Engineer: The target is a DUF7726 domain-containing protein from Pleosporaceae.

Target sequence: MLFSPLNALHLPHPLAQNNRRVATQRHKHGLSPASDQGMPISNEARLLFELENGLVTDSCDVVRRKIRTLIDNGEMKVGEFQKEVNITPNAYSRFMSQHGKDKGSESSVYLAAWAFFKTREIQGIKTTPNKKAKSSQGPAEKDSVPSIDDIELDGEKDDKVPVFDTCDDVRKKINAHLKKPGVTQAAFLRAASTSFHNPPKTLNARQLSAFRSKKGALNGNTSGVFYGAYVYFEKLRIKEGKPKSKKRQEMEEIHAKDGGLDTKRMQDRLLTLAGDHWHHDAYGRTILNGEVLL

Starting minibinder: MRRAKIRADEHKIRLGNPRLGKAIVERQVRYVLREYRETGDKEIIREFISVLREVLREETDPELQAILRRGIERLERYL

Backbone model:
């Protein structure tokens, strides 16, 4: 009955170390330095020169962030961007679902997007909020949610980060997060999707709605939203320098022996005898007839 | 007898991870054997074996399957 194995702890080791290196991208393209009809090609020639001299300085994560800013600000729709830089929806989706400064460096999307933003920079078109007119109470909040691109949790590469929040804890965090100014469902889902690497996943609004509509410590535990959001919020906690809560510490004591809460098996039914009553408590332990099962 | 009633025809019964599954099966087996010793009624044993076999039929985890088979074997000693 009782589910409280308090042996051998499997603690996460959050590292806030930022050892980012500027990614360099080799050029192996057959770009023509001259267009056909007496055109001014100085911008294209400059772009080619910068490519050939290894001046691709933005990491894949920086390029992904620039794309998201372009889309989230409403400057372009995703389809318009894909057509403008001549990439397929599948290649775009694969690149955008990855996380890591070098993840996607071999993708045609990376170089195409970098060149798009570099061309805009050369032309004086700014994509950063620092050029805004002063009608703007909101611009000061454009970065109210810090980037977590520089944080990797133990086990994340294999999609095996130990989970120490209940589904209700994660729903509470999602609800609070979505109330923050400047946070959209789409941006949150993209961020939570970066938690998945093996294979990468893209979380959608239907999955989010299904997860949020449930109640109970383990109800929704097999949802990608549960795991993906947990990893995202843990990175955010680390980035913001916040300590583990008392409940989080208790969850580690209870669940570390099992490697955290189960994210693979639904726990909506239990083998019982007639007249048995069972439920999960606030820590996700199984209670049978008032007795805590393991 | 009433205490062994489980609706096996409508729902997948889950055991959770192998640690929880072991705790559940061992506890329920002990309860069934206690009732048998108090009442002398072997029907509670037969009914619970039938339930464990239904769960075993649908279980795919080898560790949970072994737990279920062991529970069945312990109960069969009293028939």
């Amino acid at each position: 009955m009782l589910f409280s194995p308090l042996n051998a702890l499997h603690l996460p080791h959050p590292l806030a170390q930022n050892n980012r290196r500027v990614a360099t991208q080799r050029h192996k393209h057959g770009l023509s330095p001259a267009s056909d009809q007496g055109m001014p090609i100085s911008n294209e020639a400059r772009l080619l020169f910068e490519l050939e001299n290894g001046l691709v300085t933005d990491s894949c994560d920086v390029v992904r962030r620039k794309i998201r800013t372009l889309i989230d600000n409403g400057e372009m729709k995703v389809g318009e961007f894909q057509k403008e830089v001549n990439i397929t929806p599948n290649a775009y989706s694969r690149f955008m679902s990855q996380h890591g400064k070098d993840k996607g460096s071999e993708s045609s999307v990376y170089l195409a997007a970098w060149a798009f933003f570099k061309t805009r920079e050369i032309q004086g078109i700014k994509t950063t909020p620092n050029k805004k007119a002063k009608s703007s109470q909101g611009p000061a909040e454009k970065d109210s949610v810090p980037s977590i691109d520089d944080i990797e949790l133990d086990g994340e590469k294999d999609d095996k980060v130990p989970v120490f929040d209940t589904c209700d804890d994660v729903r509470k965090k999602i609800n609070a997060h979505l109330k923050k100014p400047g946070v959209t469902q789409a941006a949150f889902l993209r961020a939570a999707s970066t938690s998945f690497h093996n294979p990468p996943k893209t979380l959608n609004a239907r999955q989010l709605s299904a997860f949020r509509s449930k109640k109970g410590a383990l109800n929704g535990n097999t949802s990608g939203v549960f795991y993906g959001a947990y990893v995202y919020f843990e990175k955010l906690r680390i980035k913001e320098g916040k300590p583990k809560s008392k409940k989080r510490q208790e969850m580690e004591e209870i669940h570390a022996k099992d490697g955290g809460l189960d994210t693979k098996r639904m726990q909506d039914r239990l083998l019982t005898l007639a007249g048995d009553h069972w439920h999960h408590d606030a820590y996700g332990r199984t209670i049978l007839n008032g007795e805590v099962l393991l | 007898m009433r205490r062994a009633k489980i609706r096996a025809d409508e729902h997948k019964i889950r055991l959770g991870n192998p640690r929880l599954g072991k705790a559940i099966v061992e506890r329920q087996v002990r309860y069934v054997l206690r009732e048998y010793r108090e009442t002398g009624d072997k029907e509670i044993i037969r009914e619970f074996i039938s339930v464990l076999r239904e769960v075993l039929r649908e279980e795919t985890d080898p560790e949970l399957q072994a737990i279920l088979r062991r529970g069945i074997e312990r109960l069969e000693r009293y028939l």

Analyst: All structures and binding effects here are predictions, not measurements, and may be mistaken.

Engineer: The first candidate is A4K. The binder's A4, in a loop, only grazes target L273 and A274. What does lysine do?

Analyst: It underperforms in silico. The candidate cannot be placed on the target with confidence, so there are no reliable contacts to explain why. A4 stays.

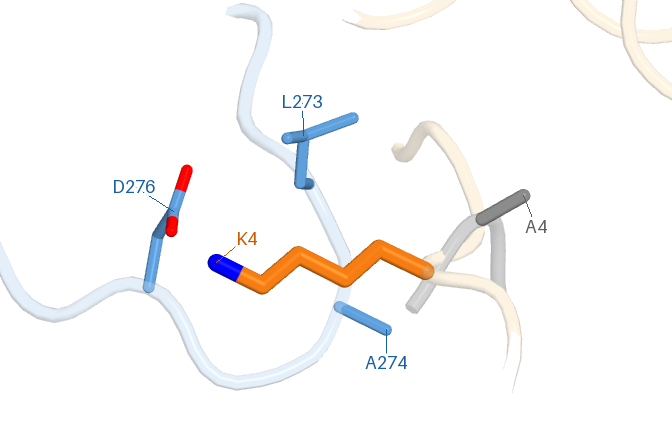
A4K beside target L273, A274 and D276, with the old side chain gray, the new one orange and target residues blue. Throughout, dashed lines are the polar contacts of just the one model drawn; a bond that most other predictions lack is treated as absent in the text.

Engineer: What about Q28L, in the binder's first helix? The glutamine rests against target L273 and hydrogen-bonds to D276 and the L271 backbone.

Analyst: The predicted effect is positive, and this becomes the parent sequence. Leucine gives up those hydrogen bonds and lies against target L271, while binder D9 and R14 gain bonds to target R269. A nonpolar side chain probably suits this leucine-rich patch better.

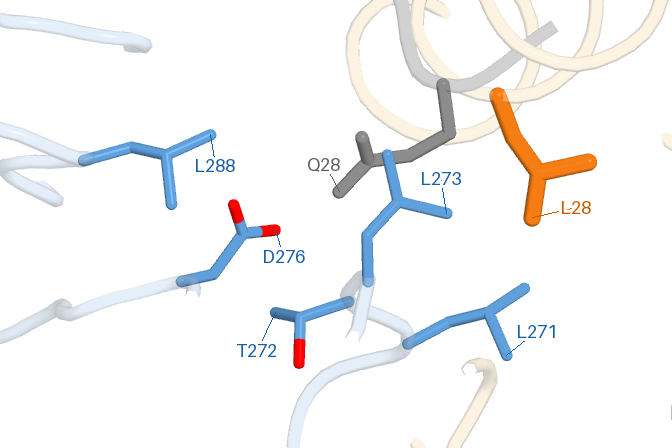
Q28L with target L271, L273 and D276.

Engineer: Next is R7N. This binder loop arginine makes only glancing contact with target T272.

Analyst: It ranks higher, so N7 joins L28 in the parent sequence. Asparagine hydrogen-bonds to T272. Binder R14 gains a backbone bond to target L271, although K5 loses one to target A274. The shorter polar side chain may help the loop settle along the target.

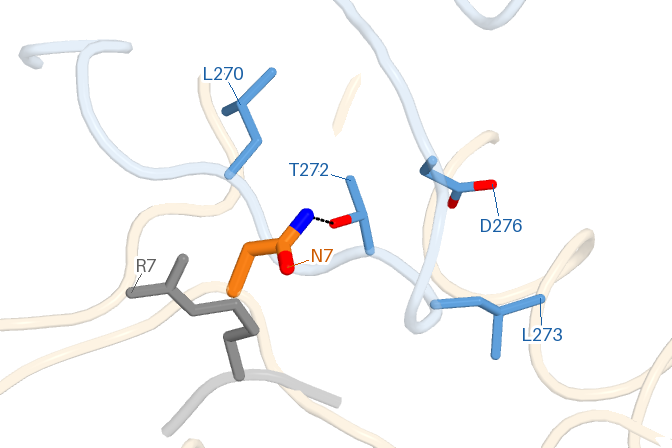
R7N with target L270, T272 and L273.

Engineer: And A4L? In the current parent sequence, the binder's alanine has no lasting contact with the target.

Analyst: The calculation disfavors it. Leucine finds no partner either, and binder R14 loses its backbone bond to target R269. Given the lysine result, a small residue may suit this loop, though no direct contact shows why. Alanine remains.

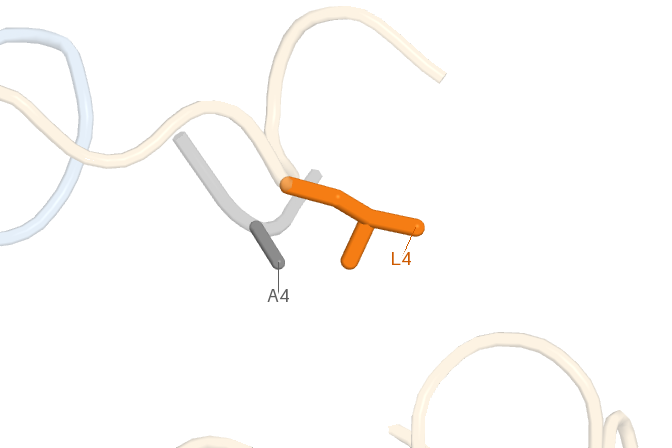
A4L, with no target residue near enough to draw.

Engineer: How does R27P fare? In the binder's first helix, R27 forms a salt bridge with target D276 and leans on L288.

Analyst: That is a large predicted loss, and R27 is kept. Proline holds neither contact, and binder L15 and L20 lose their packing with target L271 and L270, respectively. Proline lacks the backbone NH a helix needs, so distortion probably compounds the missing charge pair.

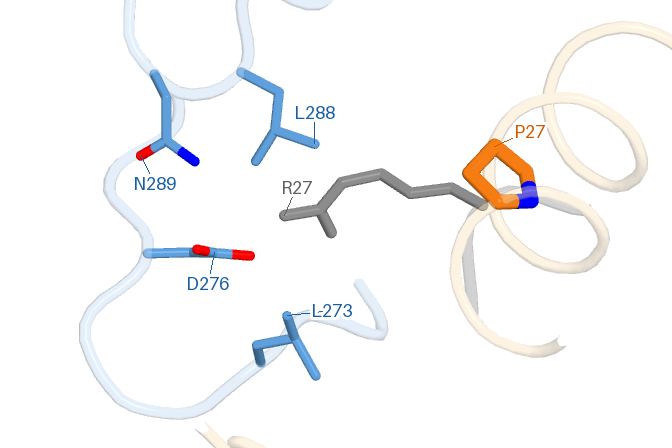
R27P with target D276 and L288.

Engineer: In the same helix, binder L20 nestles against target L270, T286 and L293. What happens with L20Q?

Analyst: It ranks lower than the parent sequence and is dropped. Glutamine hydrogen-bonds to T286 but no longer packs with the two leucines. The polar bond apparently cannot repay the lost hydrophobic contact.

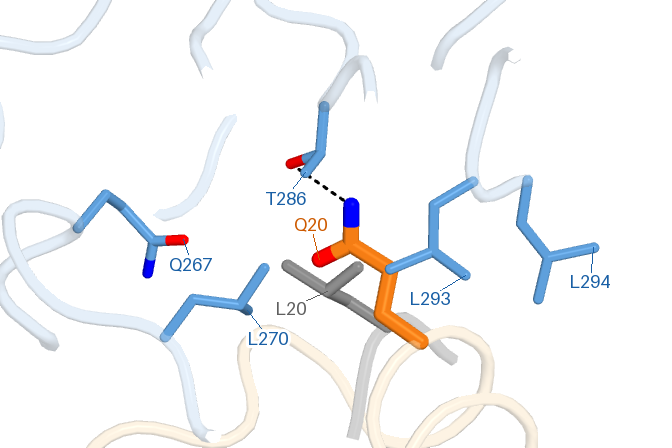
L20Q with target L270, T286 and L293.

Engineer: Further along that helix, binder Y31 lies against target L273. How about Y31M?

Analyst: The predicted effect is negative, so tyrosine stays. Methionine still reaches L273, but binder H11 and R14 lose their packing with target R269. A rigid ring may support the arrangement better than a flexible chain, though the local contact doesn't settle that.

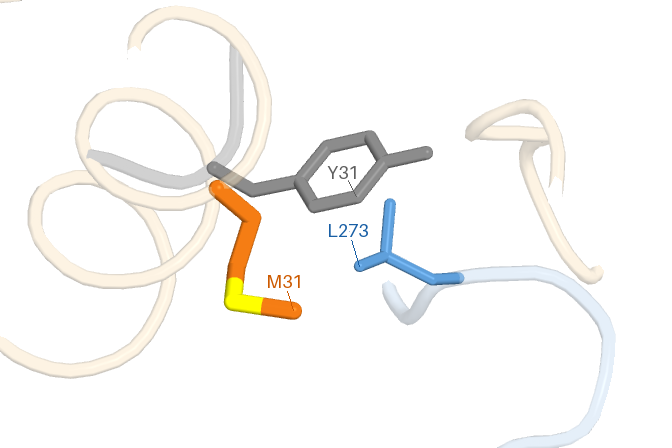
Y31M with target L273.

Engineer: Consider R19Q, also in the first helix. The binder's arginine forms a salt bridge with target D258 and touches L294, but sits near the like-charged K257.

Analyst: It underperforms by a wide margin in silico, and R19 remains. Glutamine keeps a hydrogen bond to D258 but loses the charge pairing and the L294 contact. Those seem to matter much more than any repulsion from K257.

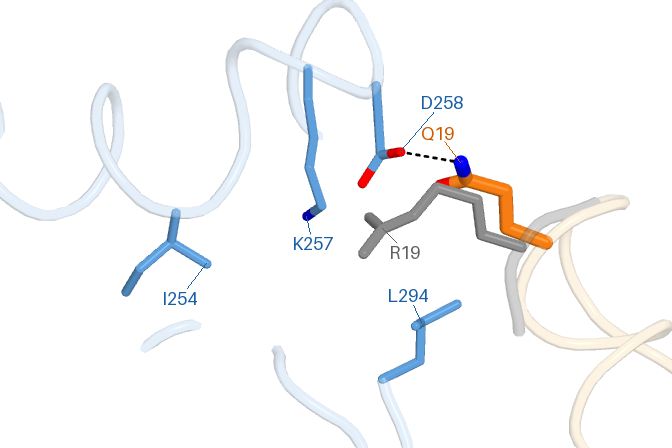
R19Q with target K257, D258 and L294.

Engineer: Binder G16, in the loop before that helix, just brushes target D262, R265, Q267 and L270. What does G16S do?

Analyst: It is disfavored by the calculation, so glycine is retained. Serine hydrogen-bonds to Q267, but binder H11 loses its packing with target R269, and R14 its backbone bond there. The loop may need glycine's small size or backbone freedom.

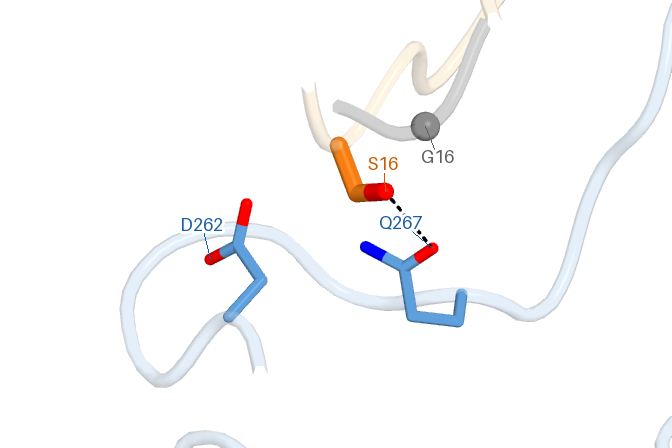
G16S with target D262 and Q267.

Engineer: What about L20K, again replacing the binder leucine that meets target L270, T286 and L293?

Analyst: The result is a predicted loss, leaving L20 in place. Lysine hydrogen-bonds to Q267 and T286 but gives up the leucine contacts. As with glutamine, a polar tip seems a poor trade for nonpolar packing here.

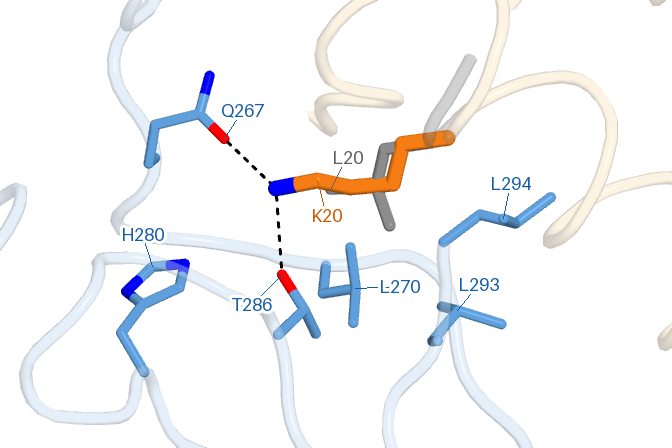
L20K with target Q267, L270, T286 and L293.

Engineer: Now K5H. This lysine in the binder's opening loop rests on target A274.

Analyst: It ranks about level with the parent sequence, which keeps K5. Histidine only skims target T272, L273 and A274, and binder R2 loses a salt bridge to target D276. Neither that bridge nor the lysine's contact appears decisive.

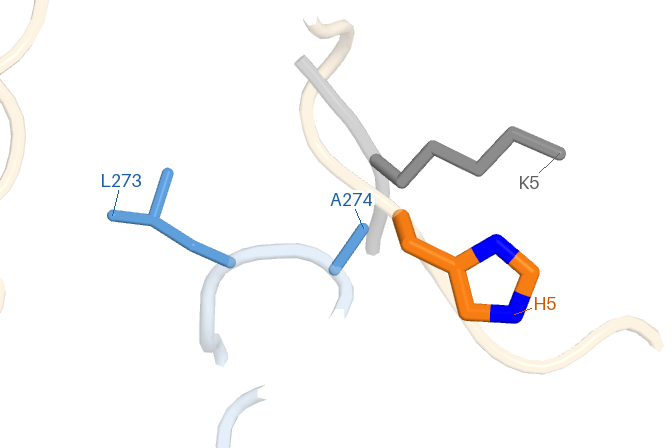
K5H with target L273 and A274.

Engineer: In the same loop, binder D9 has a salt bridge to target R269. How does D9E compare?

Analyst: It ranks lower, and D9 stays. Glutamate has the same charge but hardly reaches R269, and binder H11 also loses its packing there. The extra methylene probably puts the carboxylate out of position.

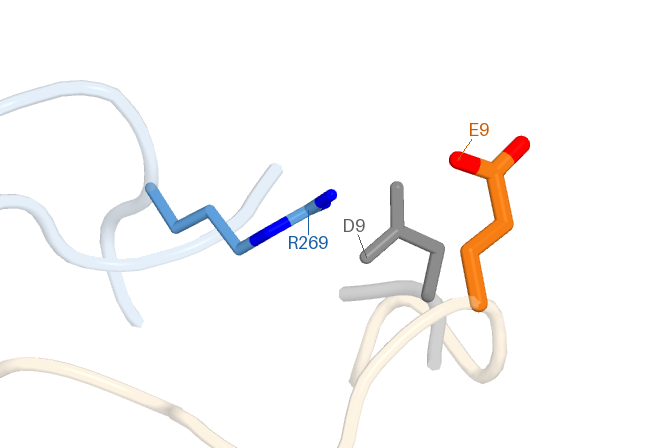
D9E with target R269, the old binder laid onto the new pose.

Engineer: What of I24L? In the binder's first helix, the isoleucine contacts target L270 and L271.

Analyst: This is a predicted gain, and L24 enters the parent sequence. Leucine keeps L270 and reaches L293 in place of L271, while binder L28 loses a contact with target L273. Branching farther from the backbone may fit this hydrophobic patch better, and leucine also tends to favor helices.

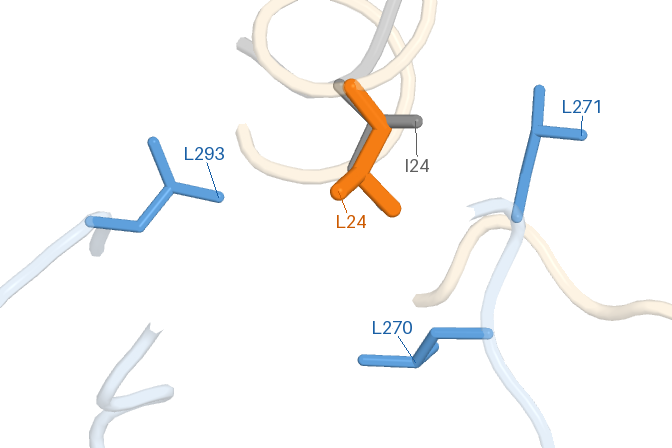
I24L with target L270, L271 and L293.

Engineer: Then there is G16H, at the binder glycine that lightly touches target D262, R265, Q267 and L270.

Analyst: The predicted effect is strongly negative, so G16 remains. Histidine presses against Q267 and hydrogen-bonds to it and to the R269 backbone. However, binder R14 loses its backbone bonds to target R269 and L271. As with serine, a side chain here seems to disturb the neighboring backbone pairing, and the bulkier one costs more.

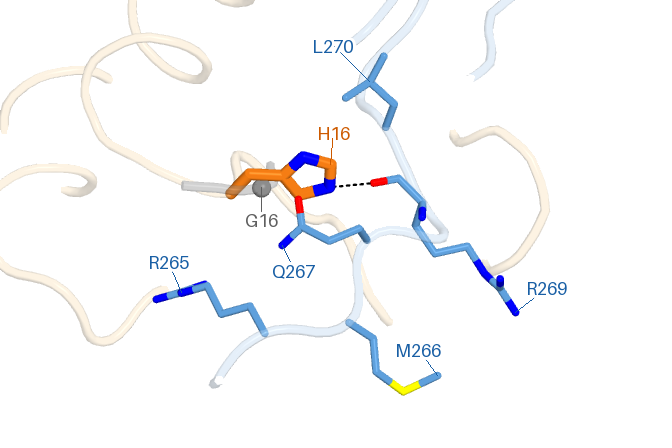
G16H with target Q267, R269 and L270.

Engineer: How does L24H do? The binder's leucine sits against target L270 and L293.

Analyst: It ranks far lower, and L24 is kept. The calculation finds no trustworthy binding arrangement, so new contacts can't be described. A polar ring is plausibly ill-suited to a spot where isoleucine and leucine both make nonpolar contacts.

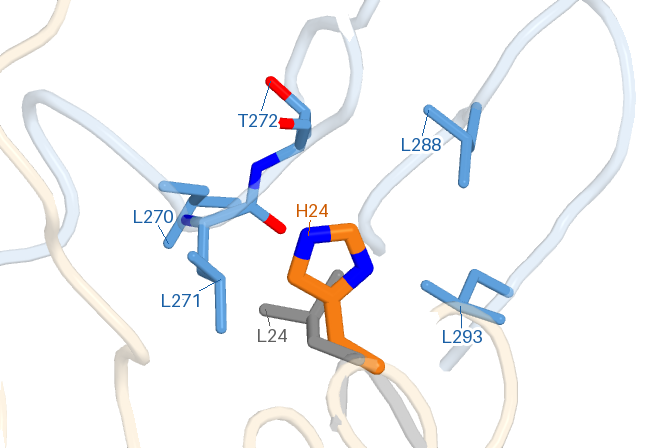
L24H with target L270, L271 and L293, the variant laid onto the earlier design's pose.

Engineer: And K5Y, at the binder lysine touching target A274?

Analyst: The predicted effect is neutral, so K5 stays. Tyrosine touches A274 just as lysine does. Together with histidine, this suggests a tolerant position where positive charge is not essential.

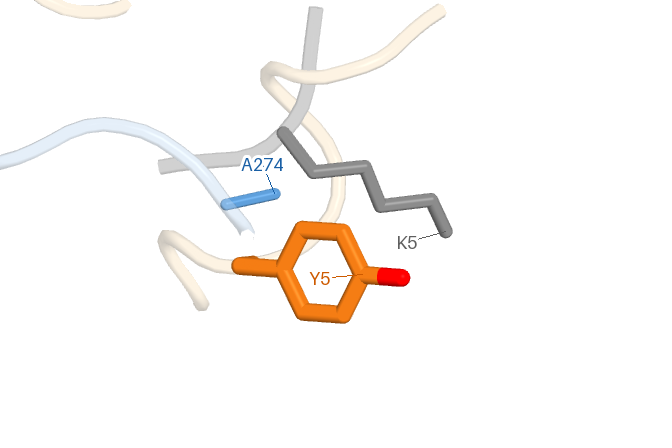
K5Y with target A274, the old binder laid onto the new pose.

Engineer: Which design is best overall?

Analyst: The one carrying R7N+I24L+Q28L. It ranks far higher than the starting design, and its predicted interface is confident.

Final sequence: MRRAKINADEHKIRLGNPRLGKALVERLVRYVLREYRETGDKEIIREFISVLREVLREETDPELQAILRRGIERLERYL

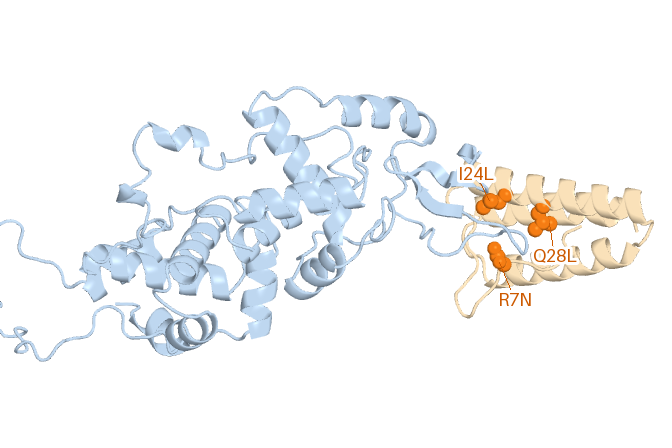
The final complex, with the target pale blue, the binder pale orange and the side chains that differ from the start as orange spheres.

Engineer: What does this target want from a binder?

Analyst: The predictions favor nonpolar side chains against the target's L270, L271, L273 and L293. On the binder, that means leucine at positions 20, 24 and 28, with tyrosine preferred to methionine at 31. They also favor binder R19 and R27, whose long, charged side chains pair with target D258 and D276 while touching nearby leucines.

In the binder's loop, they favor A4, N7, D9 and G16, all small or short. In the final model, N7 has a backbone hydrogen bond to target R269, and R14 pairs its backbone with target R269 and L271 and forms a salt bridge with D268. R14 itself is never varied, so its importance is inferred. Binder position 5 accepts several side chains.

The calculation disfavors polar residues at binder positions 20 and 24, proline at 27, glutamine at 19, and larger side chains at 4, 9 and 16. A new hydrogen bond is no predicted advantage here when it costs hydrophobic packing, a salt bridge or the loop's backbone pairing.